# Fitting an antibody to a GFA family protein, mutation by mutation

The surface this antibody covered was a mixture of strands and loops on a GFA family protein from Parvibaculum sp. One side offered exposed backbone and small polar side chains. The middle held a loop with charged residues, and the other side was a patch rich in phenylalanine and methionine. The binder was an antibody Fv, made of a heavy and a light variable domain.

Target sequence: MTVPFSGGCQCGAVRYEVSAEPLAVFLCHCRACQYESAGGPSVVVMVPEPAFKMTGTPKGHTVIADSGTPTTRCFCGECGTPLFGKPSGDFPFVMLRAGSMDDASWLKPHSTIWVSSAQPWAAISDDIPRFEGNPVM

Starting design: VH: QVQLQQSGPELVRPGASVKISCKASGYTYFFEPLNWVKQRPGQGLEWIGWIIAFDDVTKYNEKFKGKATLTVDKSSSTAFMQLSSLTSEDSAVYFCATRQTGSGEYWGQGTTVTVSS VL: DIVMTQAAFSNPVTLGTSASISCRSSKSAKQFFNVVPLYWYLQRPGQSPQLLIYRASNLESGVPDRFSGSGSGTDFALRISRVEAEDVGVYYCGQYEDGTLTFGTGTKLELK

The predicted pose of the binder on its target:
Amino acid sequence: MTVPFSGGCQCGAVRYEVSAEPLAVFLCHCRACQYESAGGPSVVVMVPEPAFKMTGTPKGHTVIADSGTPTTRCFCGECGTPLFGKPSGDFPFVMLRAGSMDDASWLKPHSTIWVSSAQPWAAISDDIPRFEGNPVM
Amino acid sequence: QVQLQQSGPELVRPGASVKISCKASGYTYFFEPLNWVKQRPGQGLEWIGWIIAFDDVTKYNEKFKGKATLTVDKSSSTAFMQLSSLTSEDSAVYFCATRQTGSGEYWGQGTTVTVSS
Amino acid sequence: DIVMTQAAFSNPVTLGTSASISCRSSKSAKQFFNVVPLYWYLQRPGQSPQLLIYRASNLESGVPDRFSGSGSGTDFALRISRVEAEDVGVYYCGQYEDGTLTFGTGTKLELK
Repeated sequence: MTVPFSGGCQCGAVRYEVSAEPLAVFLCHCRACQYESAGGPSVVVMVPEPAFKMTGTPKGHTVIADSGTPTTRCFCGECGTPLFGKPSGDFPFVMLRAGSMDDASWLKPHSTIWVSSAQPWAAISDDIPRFEGNPVM
Repeated sequence: QVQLQQSGPELVRPGASVKISCKASGYTYFFEPLNWVKQRPGQGLEWIGWIIAFDDVTKYNEKFKGKATLTVDKSSSTAFMQLSSLTSEDSAVYFCATRQTGSGEYWGQGTTVTVSS
Repeated sequence: DIVMTQAAFSNPVTLGTSASISCRSSKSAKQFFNVVPLYWYLQRPGQSPQLLIYRASNLESGVPDRFSGSGSGTDFALRISRVEAEDVGVYYCGQYEDGTLTFGTGTKLELK
């Protein structure tokens, strides 16, 4: 059962619920994801913004993502859990971090992206499409 | 519905500073940039910069670095732009604008700044 | 630095006929899941700009469906299928790139 699904930070101060299926699930190796996750890849779950509801107040920091889009990275200020990224402008998505989901076991990655910046020690499967940067389609 | 209400016209002297405001009502998310745009009489639109209220991050057009300073007061849902060291080149109408995903794009009515001796 | 070029005037049009306004960017618009950050605005005399088209081809809510947008890469166009008097004004394209917004030079729509 994938909808609705929920998540939040480890301490419970920030919670969310999503009322739609993910549009895509990426294994992202961009440098921004590496900084945020302290590793790579980051498992990123793209959901429609209108389907995303949140309680609690995260902290955030806006960076220019490797794609060039300003993205606010949200995390719990009490426990540090990374929660989601929100691209600014006309991008109607919330980019969840799968580690914040209550149950992420049903996720099926669609592609590996930003392989051009992947660290040499990162395992990258041949079972799904790879992209040097953002997926084209 | 989102509305952006800007402060009234300003008549200022060269070398002075001016601070104009843009008050948002009906605004439900602070993740979207609030943009400021300049338009001199009879001329086109020129982007000055944006501010994201959630974390106060700003981005400026290089031409306006040192000229414009963007801030926001979250408690009053009001964004501000300060223009410093005014010259006649700063005489223009200044707009604020923001796009709210799922709702549309909204523009303030414009604030006329006139720099004269 | 991105430069967005538009002709200063459209070809004059008769009410009820079609018009097309072009916009050329010096840098190809980046895309992600068919999001092309290219926008069309109308500014009527004495008014704030009004968004007509977002993401190159999507009609903004409340804008008449006689407006349409097309194009990709560096070349974009706004089409008005049946020009009305209220369509007179200056049309701007805008491109969002690397956290910055660049407006085109503006095209004034004229009636014969």

Residues are numbered sequentially along each chain, not by an antibody numbering scheme. Those marked heavy or light belong to the binder.

In the starting model, heavy CDR-H2 lay along target residues P58 to T62, while heavy E32 formed a salt bridge with target K86. Heavy R99 and light R55 both paired with target D90. Light CDR-L1 reached toward the hydrophobic patch around target F26, M46 and F91.

Every structure here was generated by a model, and every binding effect was predicted from those structures rather than measured. A script chose the mutations, and each variant was built on and compared with the incumbent, the best design up to that point.

## 1. Heavy T101Y

Heavy T101Y, in CDR-H3, left predicted affinity about where it was. The threonine had rested against target P92, whereas the longer tyrosine lay against target E49. The larger side chain thus exchanged one partner for another, apparently for no net benefit. The starting design remained the incumbent.

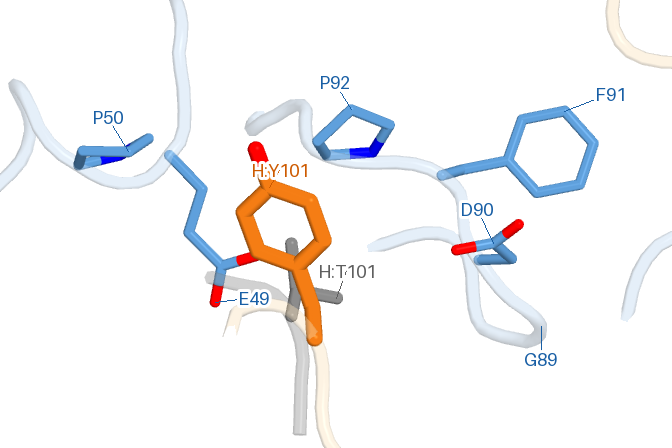
Heavy T101Y near target E49, D90 and P92, with the old side chain in gray, the new one in orange and target residues in blue. These views use one predicted model apiece and draw its polar contacts as dashes; a bond that most other predictions lack is treated as absent in the text.

## 2. Light Y96F

Light Y96F, in CDR-L3, came out ahead in the prediction. The tyrosine had leaned on target P70. Phenylalanine kept that contact and also met target G89, while light R55 picked up target P92.

This mutation removed only a hydroxyl group. A hydroxyl is costly to bury without a hydrogen-bond partner, and this one had shown none on the target, so the plain ring may have settled more easily against proline and glycine. The mutation was carried forward.

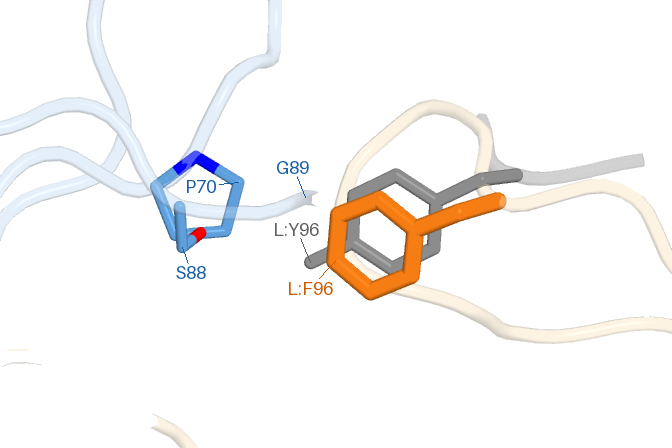
Light Y96F with target P70, S88 and G89.

## 3. Heavy F31T and heavy G102S

The variant combining heavy F31T and heavy G102S outperformed the incumbent in silico. In CDR-H1, the phenylalanine had touched target T72, C74, F84 and K86, and threonine retained only T72. Position 102, in CDR-H3, had no lasting contact with the target as either glycine or serine.

The contacts did not explain the gain. The bulky ring may have been an awkward fit, or serine may have steadied its loop, but the effects could not be separated. Both mutations were kept.

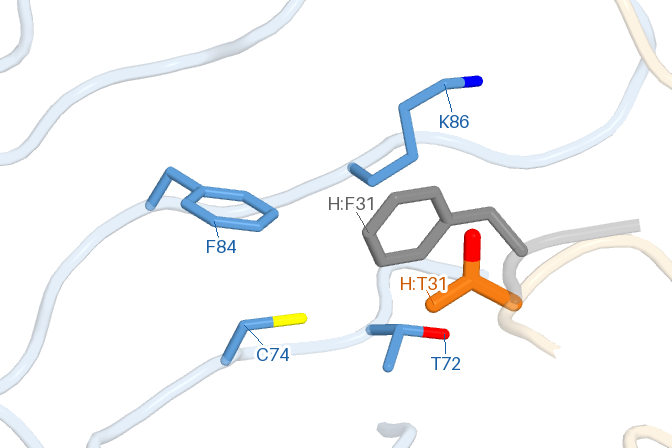
Heavy F31T with target T72, C74, F84 and K86.

## 4. Heavy F54L and light P37L

Together, heavy F54L and light P37L were expected to enhance affinity. The CDR-H2 phenylalanine had spread over target P58, K59, G60 and T72, while leucine touched just G60. In CDR-L1, the proline had made no consistent contact, but its leucine replacement reached target D90 and F91.

The surroundings shifted too. Light F32 gained target F91 and F93, and light F33 gained M95, although heavy T101 lost target P92 and light V35 lost F93. A closer fit between CDR-L1 and the hydrophobic patch was a plausible explanation, though neither mutation was tested alone. The pair became part of the incumbent.

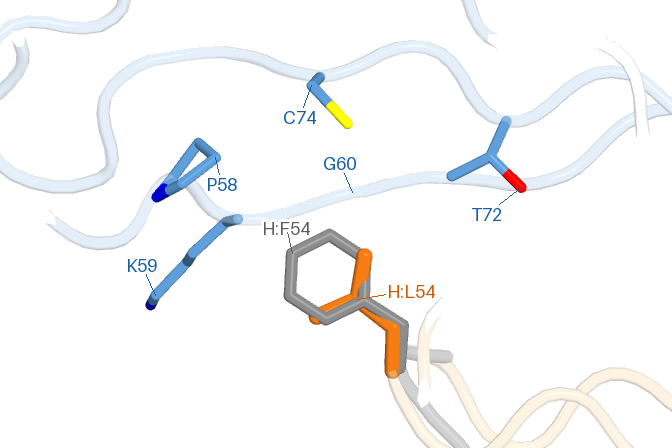
Heavy F54L with target P58, K59, G60, T72 and C74.

## 5. Heavy P33R

Heavy P33R, in CDR-H1, underperformed in silico. Proline had sat against target S88, and arginine kept that contact while adding a hydrogen bond to the same residue.

The new bond may have been too little to pay for confining a long, charged side chain. Losing proline could also have loosened the loop. The incumbent kept its proline.

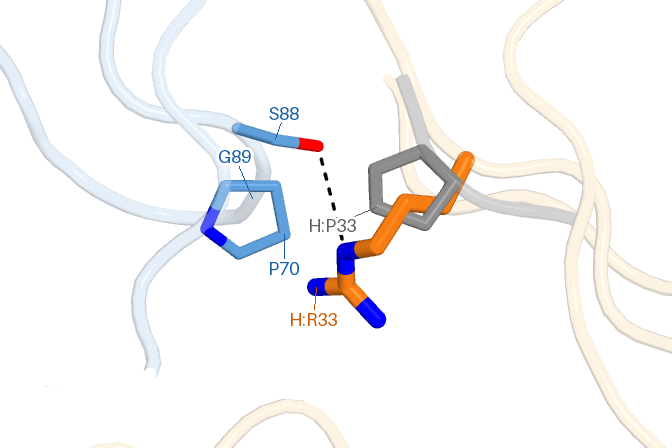
Heavy P33R with target P70, S88 and G89.

## 6. Heavy R99I

Heavy R99I was expected to reduce affinity. The CDR-H3 arginine had lain against target D90 and formed a salt bridge with it. Isoleucine, shorter and uncharged, found no stable contact with the target.

New contacts appeared elsewhere, between heavy F30 and target T57, light F32 and target M95, and light V35 and target F93. These apparently could not make up for depriving the aspartate of a positive partner. Arginine stayed.

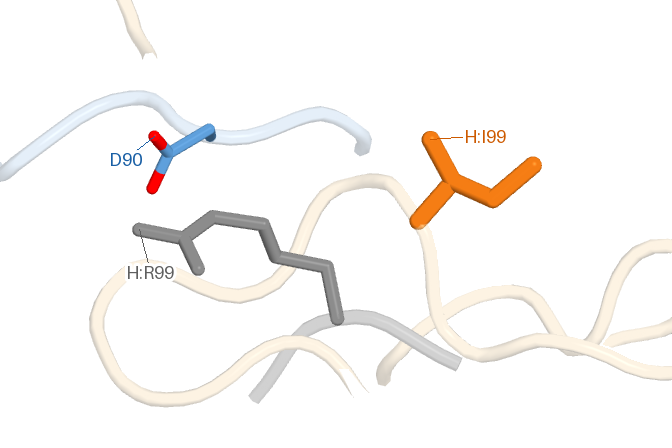
Heavy R99I with target D90.

## 7. Heavy V57L and heavy S102K

With heavy V57L and heavy S102K, the design came out behind in the prediction. In CDR-H2, leucine touched target T62 just as valine had. Serine 102 had only grazed target E49, whereas lysine lay against it and formed a salt bridge. Heavy T101 also gained a contact with target D90.

These added contacts did not account for the decline. An exposed salt bridge often yields little because both charges are already comfortable in water, and leucine may have been too bulky beside target T62. Either mutation could have been responsible, and neither was kept.

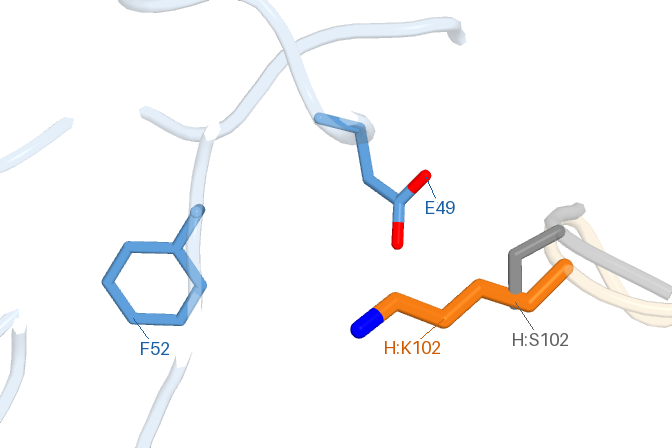
Heavy S102K with target E49 and F52.

## 8. Heavy V57A

Heavy V57A outperformed the incumbent in silico. Alanine still touched target T62 despite being smaller than valine, and across the interface light N34 gained a contact with target M137.

Target T62 was also the hydrogen-bond partner of nearby heavy D55, so a smaller neighbor may have let the loop sit more comfortably on that strand. This reading would fit the decline in the variant carrying leucine here, although that one had a second mutation. Alanine was carried forward.

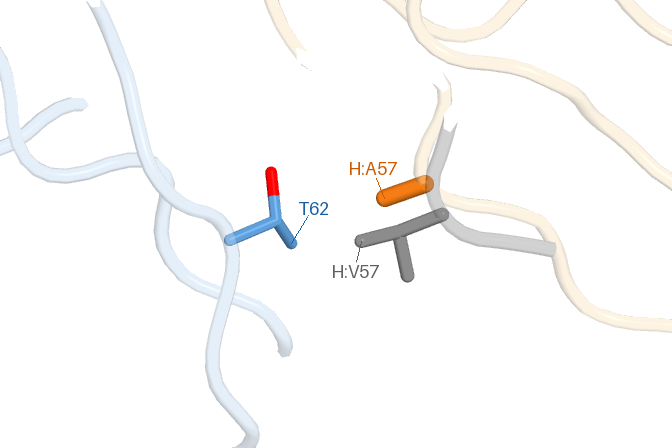
Heavy V57A with target T62.

## 9. Heavy Y29D and light F32Y

Pairing heavy Y29D with light F32Y produced no clear change in the prediction. The CDR-H1 tyrosine had only brushed target F52. Aspartate formed a salt bridge with target K86 but also came close to the negatively charged target E49. Heavy T31 gained a hydrogen bond to target K86.

In CDR-L1, phenylalanine had touched target P87, F91 and N134. Tyrosine kept P87 and F91 and exchanged N134 for T69 and F93. Attraction and repulsion may have canceled at the aspartate, or one mutation may have offset the other. The incumbent was unchanged.

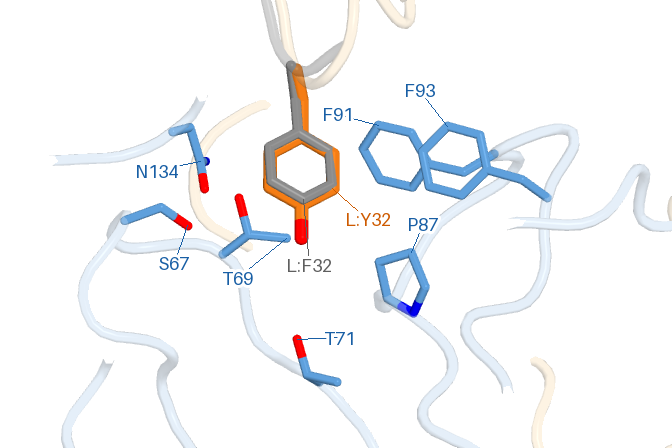
Light F32Y with target S67, T69, T71, P87, F91, F93 and N134.

## 10. Heavy F30Y, light F32Y and light A56V

The combination of heavy F30Y, light F32Y and light A56V was expected to enhance affinity. Neither heavy position 30 nor light position 56, in CDR-L2, held a persistent contact with the target before or after. Light Y32 again gave up target N134 and nestled among T69, P87, F91 and F93. Light K30 gained a hydrogen bond to the backbone of target S67, and light D98 met target G68.

A tyrosine could suit this border between aromatic and polar surface. However, the same mutation had appeared in a variant with no net gain, and the other two might have acted indirectly on loop shape, so credit belonged to the set. All three joined the incumbent.

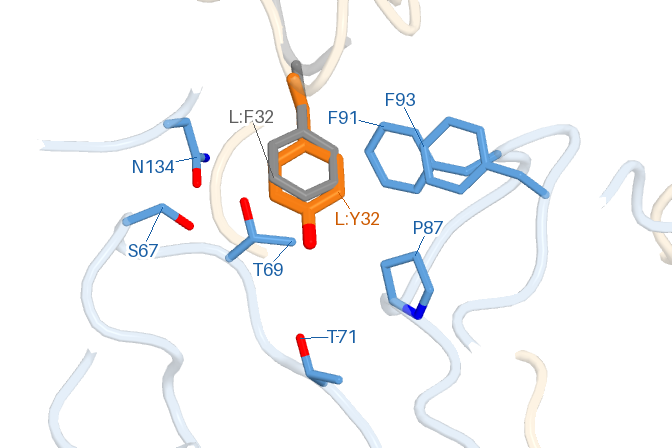
Light F32Y with target T69, P87, F91, F93 and neighboring residues.

## 11. Heavy T101S

Heavy T101S performed about as well as the incumbent in silico. By this stage, the threonine touched target E49 and hydrogen-bonded to target D90. Serine bonded to E49 instead, and light F33 lost its contact with target M137.

A small hydroxyl-bearing residue seemed able to serve either acidic neighbor. Given the earlier tie with tyrosine, the position looked tolerant. Threonine was retained.

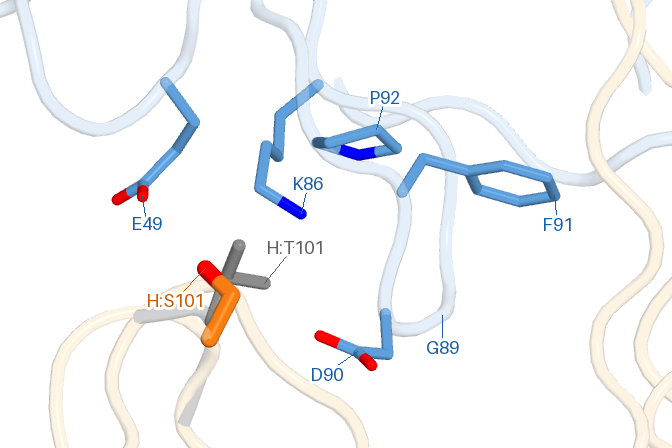
Heavy T101S with target E49, D90 and neighboring residues.

## 12. Heavy L54E

For heavy L54E, predicted affinity was essentially unchanged. The leucine now touched target K59 and G60. Glutamate kept both contacts and added a hydrogen bond to the G60 backbone, but formed no salt bridge with the lysine.

Elsewhere, heavy T31 gained target T72, while heavy D55 lost target G60 and light F96 lost target S88. The gains and losses may simply have balanced, and the position did not appear to require a hydrophobic residue. Leucine stayed.

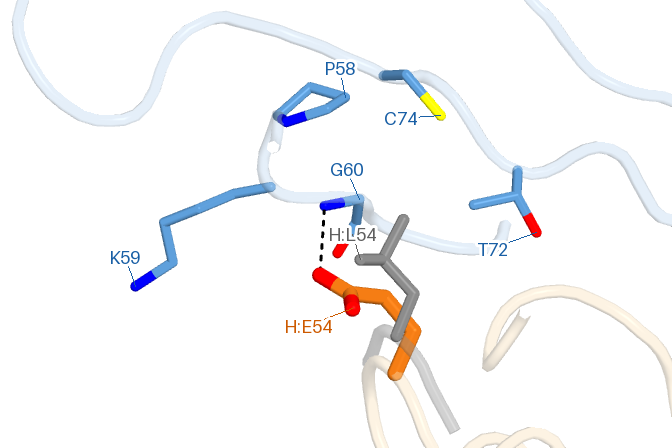
Heavy L54E with target P58, K59, G60, T72 and C74.

## 13. Heavy D55Q

Heavy D55Q came out far behind in the prediction. The CDR-H2 aspartate had fitted against target G60, H61 and T62, hydrogen-bonding to both the backbone and the side chain of T62. Glutamine kept the H61 contact and the backbone bond but lost the rest.

A short carboxylate can accept hydrogen bonds from a threonine's backbone NH and hydroxyl at once. The longer, neutral glutamine probably could not reproduce that geometry. The size of the drop from this single mutation pointed to aspartate as an anchor, and it was retained.

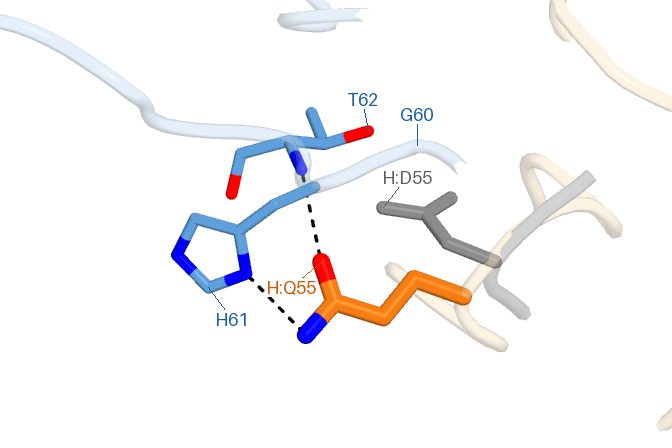
Heavy D55Q with target G60, H61 and T62.

## 14. Heavy L54Q and light F33V

A variant with heavy L54Q and light F33V was expected to reduce affinity. Glutamine kept leucine's contact with target G60, lost K59 and hydrogen-bonded to the backbone of P58. Light F96 lost target S88.

The larger change was in CDR-L1, where phenylalanine had filled a site lined by target F26, M46, F93, M95, N134, P135 and M137. Valine reached only M46, F93 and M137. Since heavy position 54 had tolerated glutamate, underfilling this hydrophobic site was the likelier cause, though it was not isolated. Neither mutation was kept.

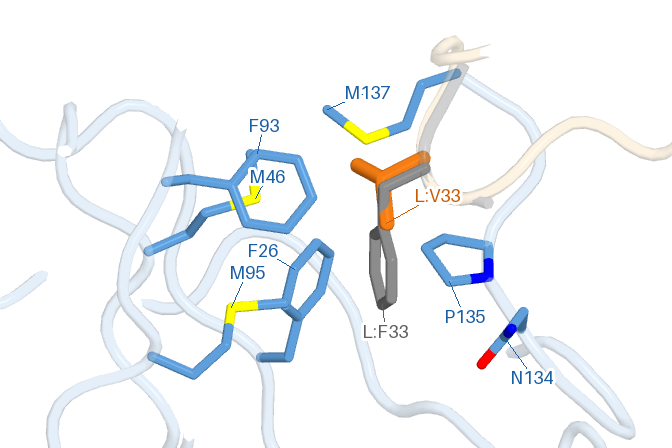
Light F33V with target F26, M46, F93, M95, N134, P135 and M137.

## 15. Heavy Y29D, heavy L54W and light F96H

Heavy Y29D, heavy L54W and light F96H together underperformed by a wide margin in silico. Tyrosine 29 had only skimmed target E49, and aspartate again formed a salt bridge with target K86. Tryptophan touched target K59 and G60 as leucine had, while heavy D55 lost its G60 contact. Light F96 had rested on target S88 and G89, but histidine made only a glancing contact with G89.

The smaller, more polar ring may have left the central loop poorly supported, and tryptophan may have crowded heavy D55. The cause could not be pinned on any one mutation, and the incumbent stood.

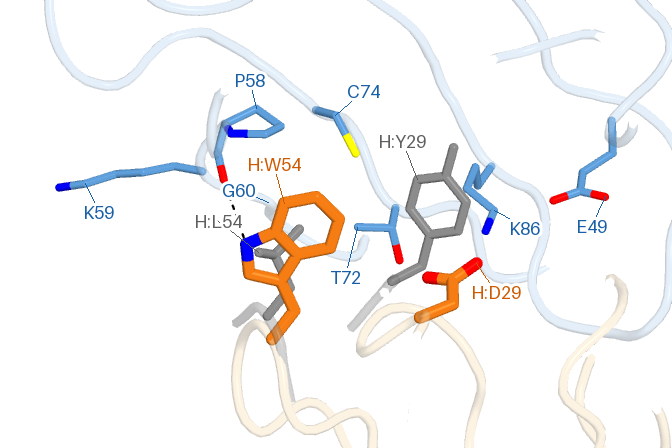
Heavy L54W and heavy Y29D with target E49, K59, G60, K86 and neighboring residues.

## 16. Heavy L54V and heavy T101S

Heavy L54V with heavy T101S drew level with the incumbent in the prediction. Valine preserved leucine's contacts with target K59 and G60. Serine still touched target E49 and hydrogen-bonded to it in place of the threonine's bond to target D90.

Heavy T101S had already been neutral alone, which suggested that valine made little difference either. Neither mutation was adopted.

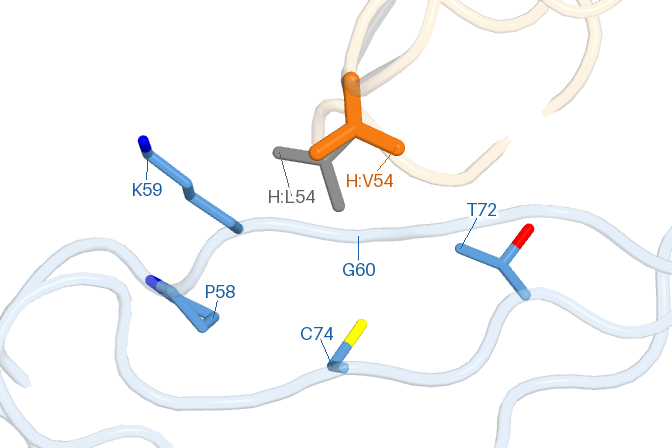
Heavy L54V with target P58, K59, G60, T72 and C74.

## The final design

The best design overall was variant 10, which came out far ahead of the start in the prediction and had a confidently modeled interface. It carried heavy F30Y, F31T, F54L, V57A and G102S, along with light F32Y, P37L, A56V and Y96F.

Final design: VH: QVQLQQSGPELVRPGASVKISCKASGYTYYTEPLNWVKQRPGQGLEWIGWIIALDDATKYNEKFKGKATLTVDKSSSTAFMQLSSLTSEDSAVYFCATRQTSSGEYWGQGTTVTVSS VL: DIVMTQAAFSNPVTLGTSASISCRSSKSAKQYFNVVLLYWYLQRPGQSPQLLIYRVSNLESGVPDRFSGSGSGTDFALRISRVEAEDVGVYYCGQFEDGTLTFGTGTKLELK

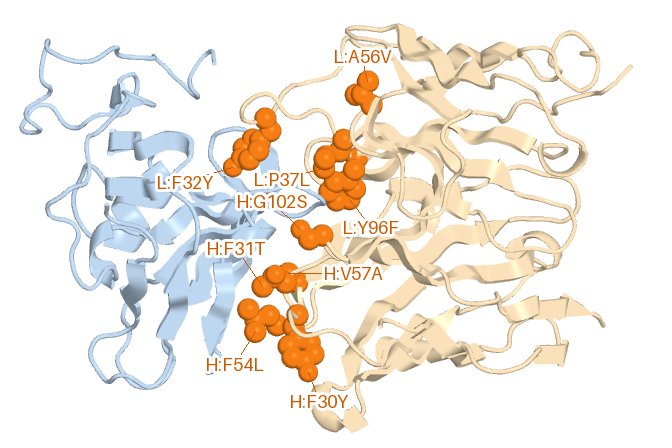
The whole final complex, with the target in pale blue, the binder in pale orange and side chains that differ from the start as orange spheres.

## What this target wants from a binder

Along the target strand around T62, the predictions favored a precise polar fit: aspartate at heavy 55, with a small alanine at heavy 57. Heavy 54 was more forgiving, with leucine, valine and glutamate performing similarly.

At the target's central loop, they favored arginine at heavy 99 to pair with D90, and phenylalanine at light 96 against S88 and G89. The salt bridges from light R55 to target D90 and from heavy E32 to target K86 were present in both the starting and final models, though neither was tested by mutation. Heavy 101 accepted threonine, serine or tyrosine.

On the hydrophobic patch, the favored design placed a large aromatic residue at light 33, with tyrosine at light 32 and leucine at light 37 around target F91. The evidence for these came from combined mutations and was therefore less direct.

The predictions argued against swapping heavy D55 for glutamine, removing the charge of heavy R99 or replacing heavy P33 with arginine. More tentatively, they disfavored shrinking light F33, putting a polar ring at light 96 and adding bulk beside heavy D55. Extra contacts were no guarantee of progress, as no variant that added a salt bridge to target E49 or K86 improved predicted affinity.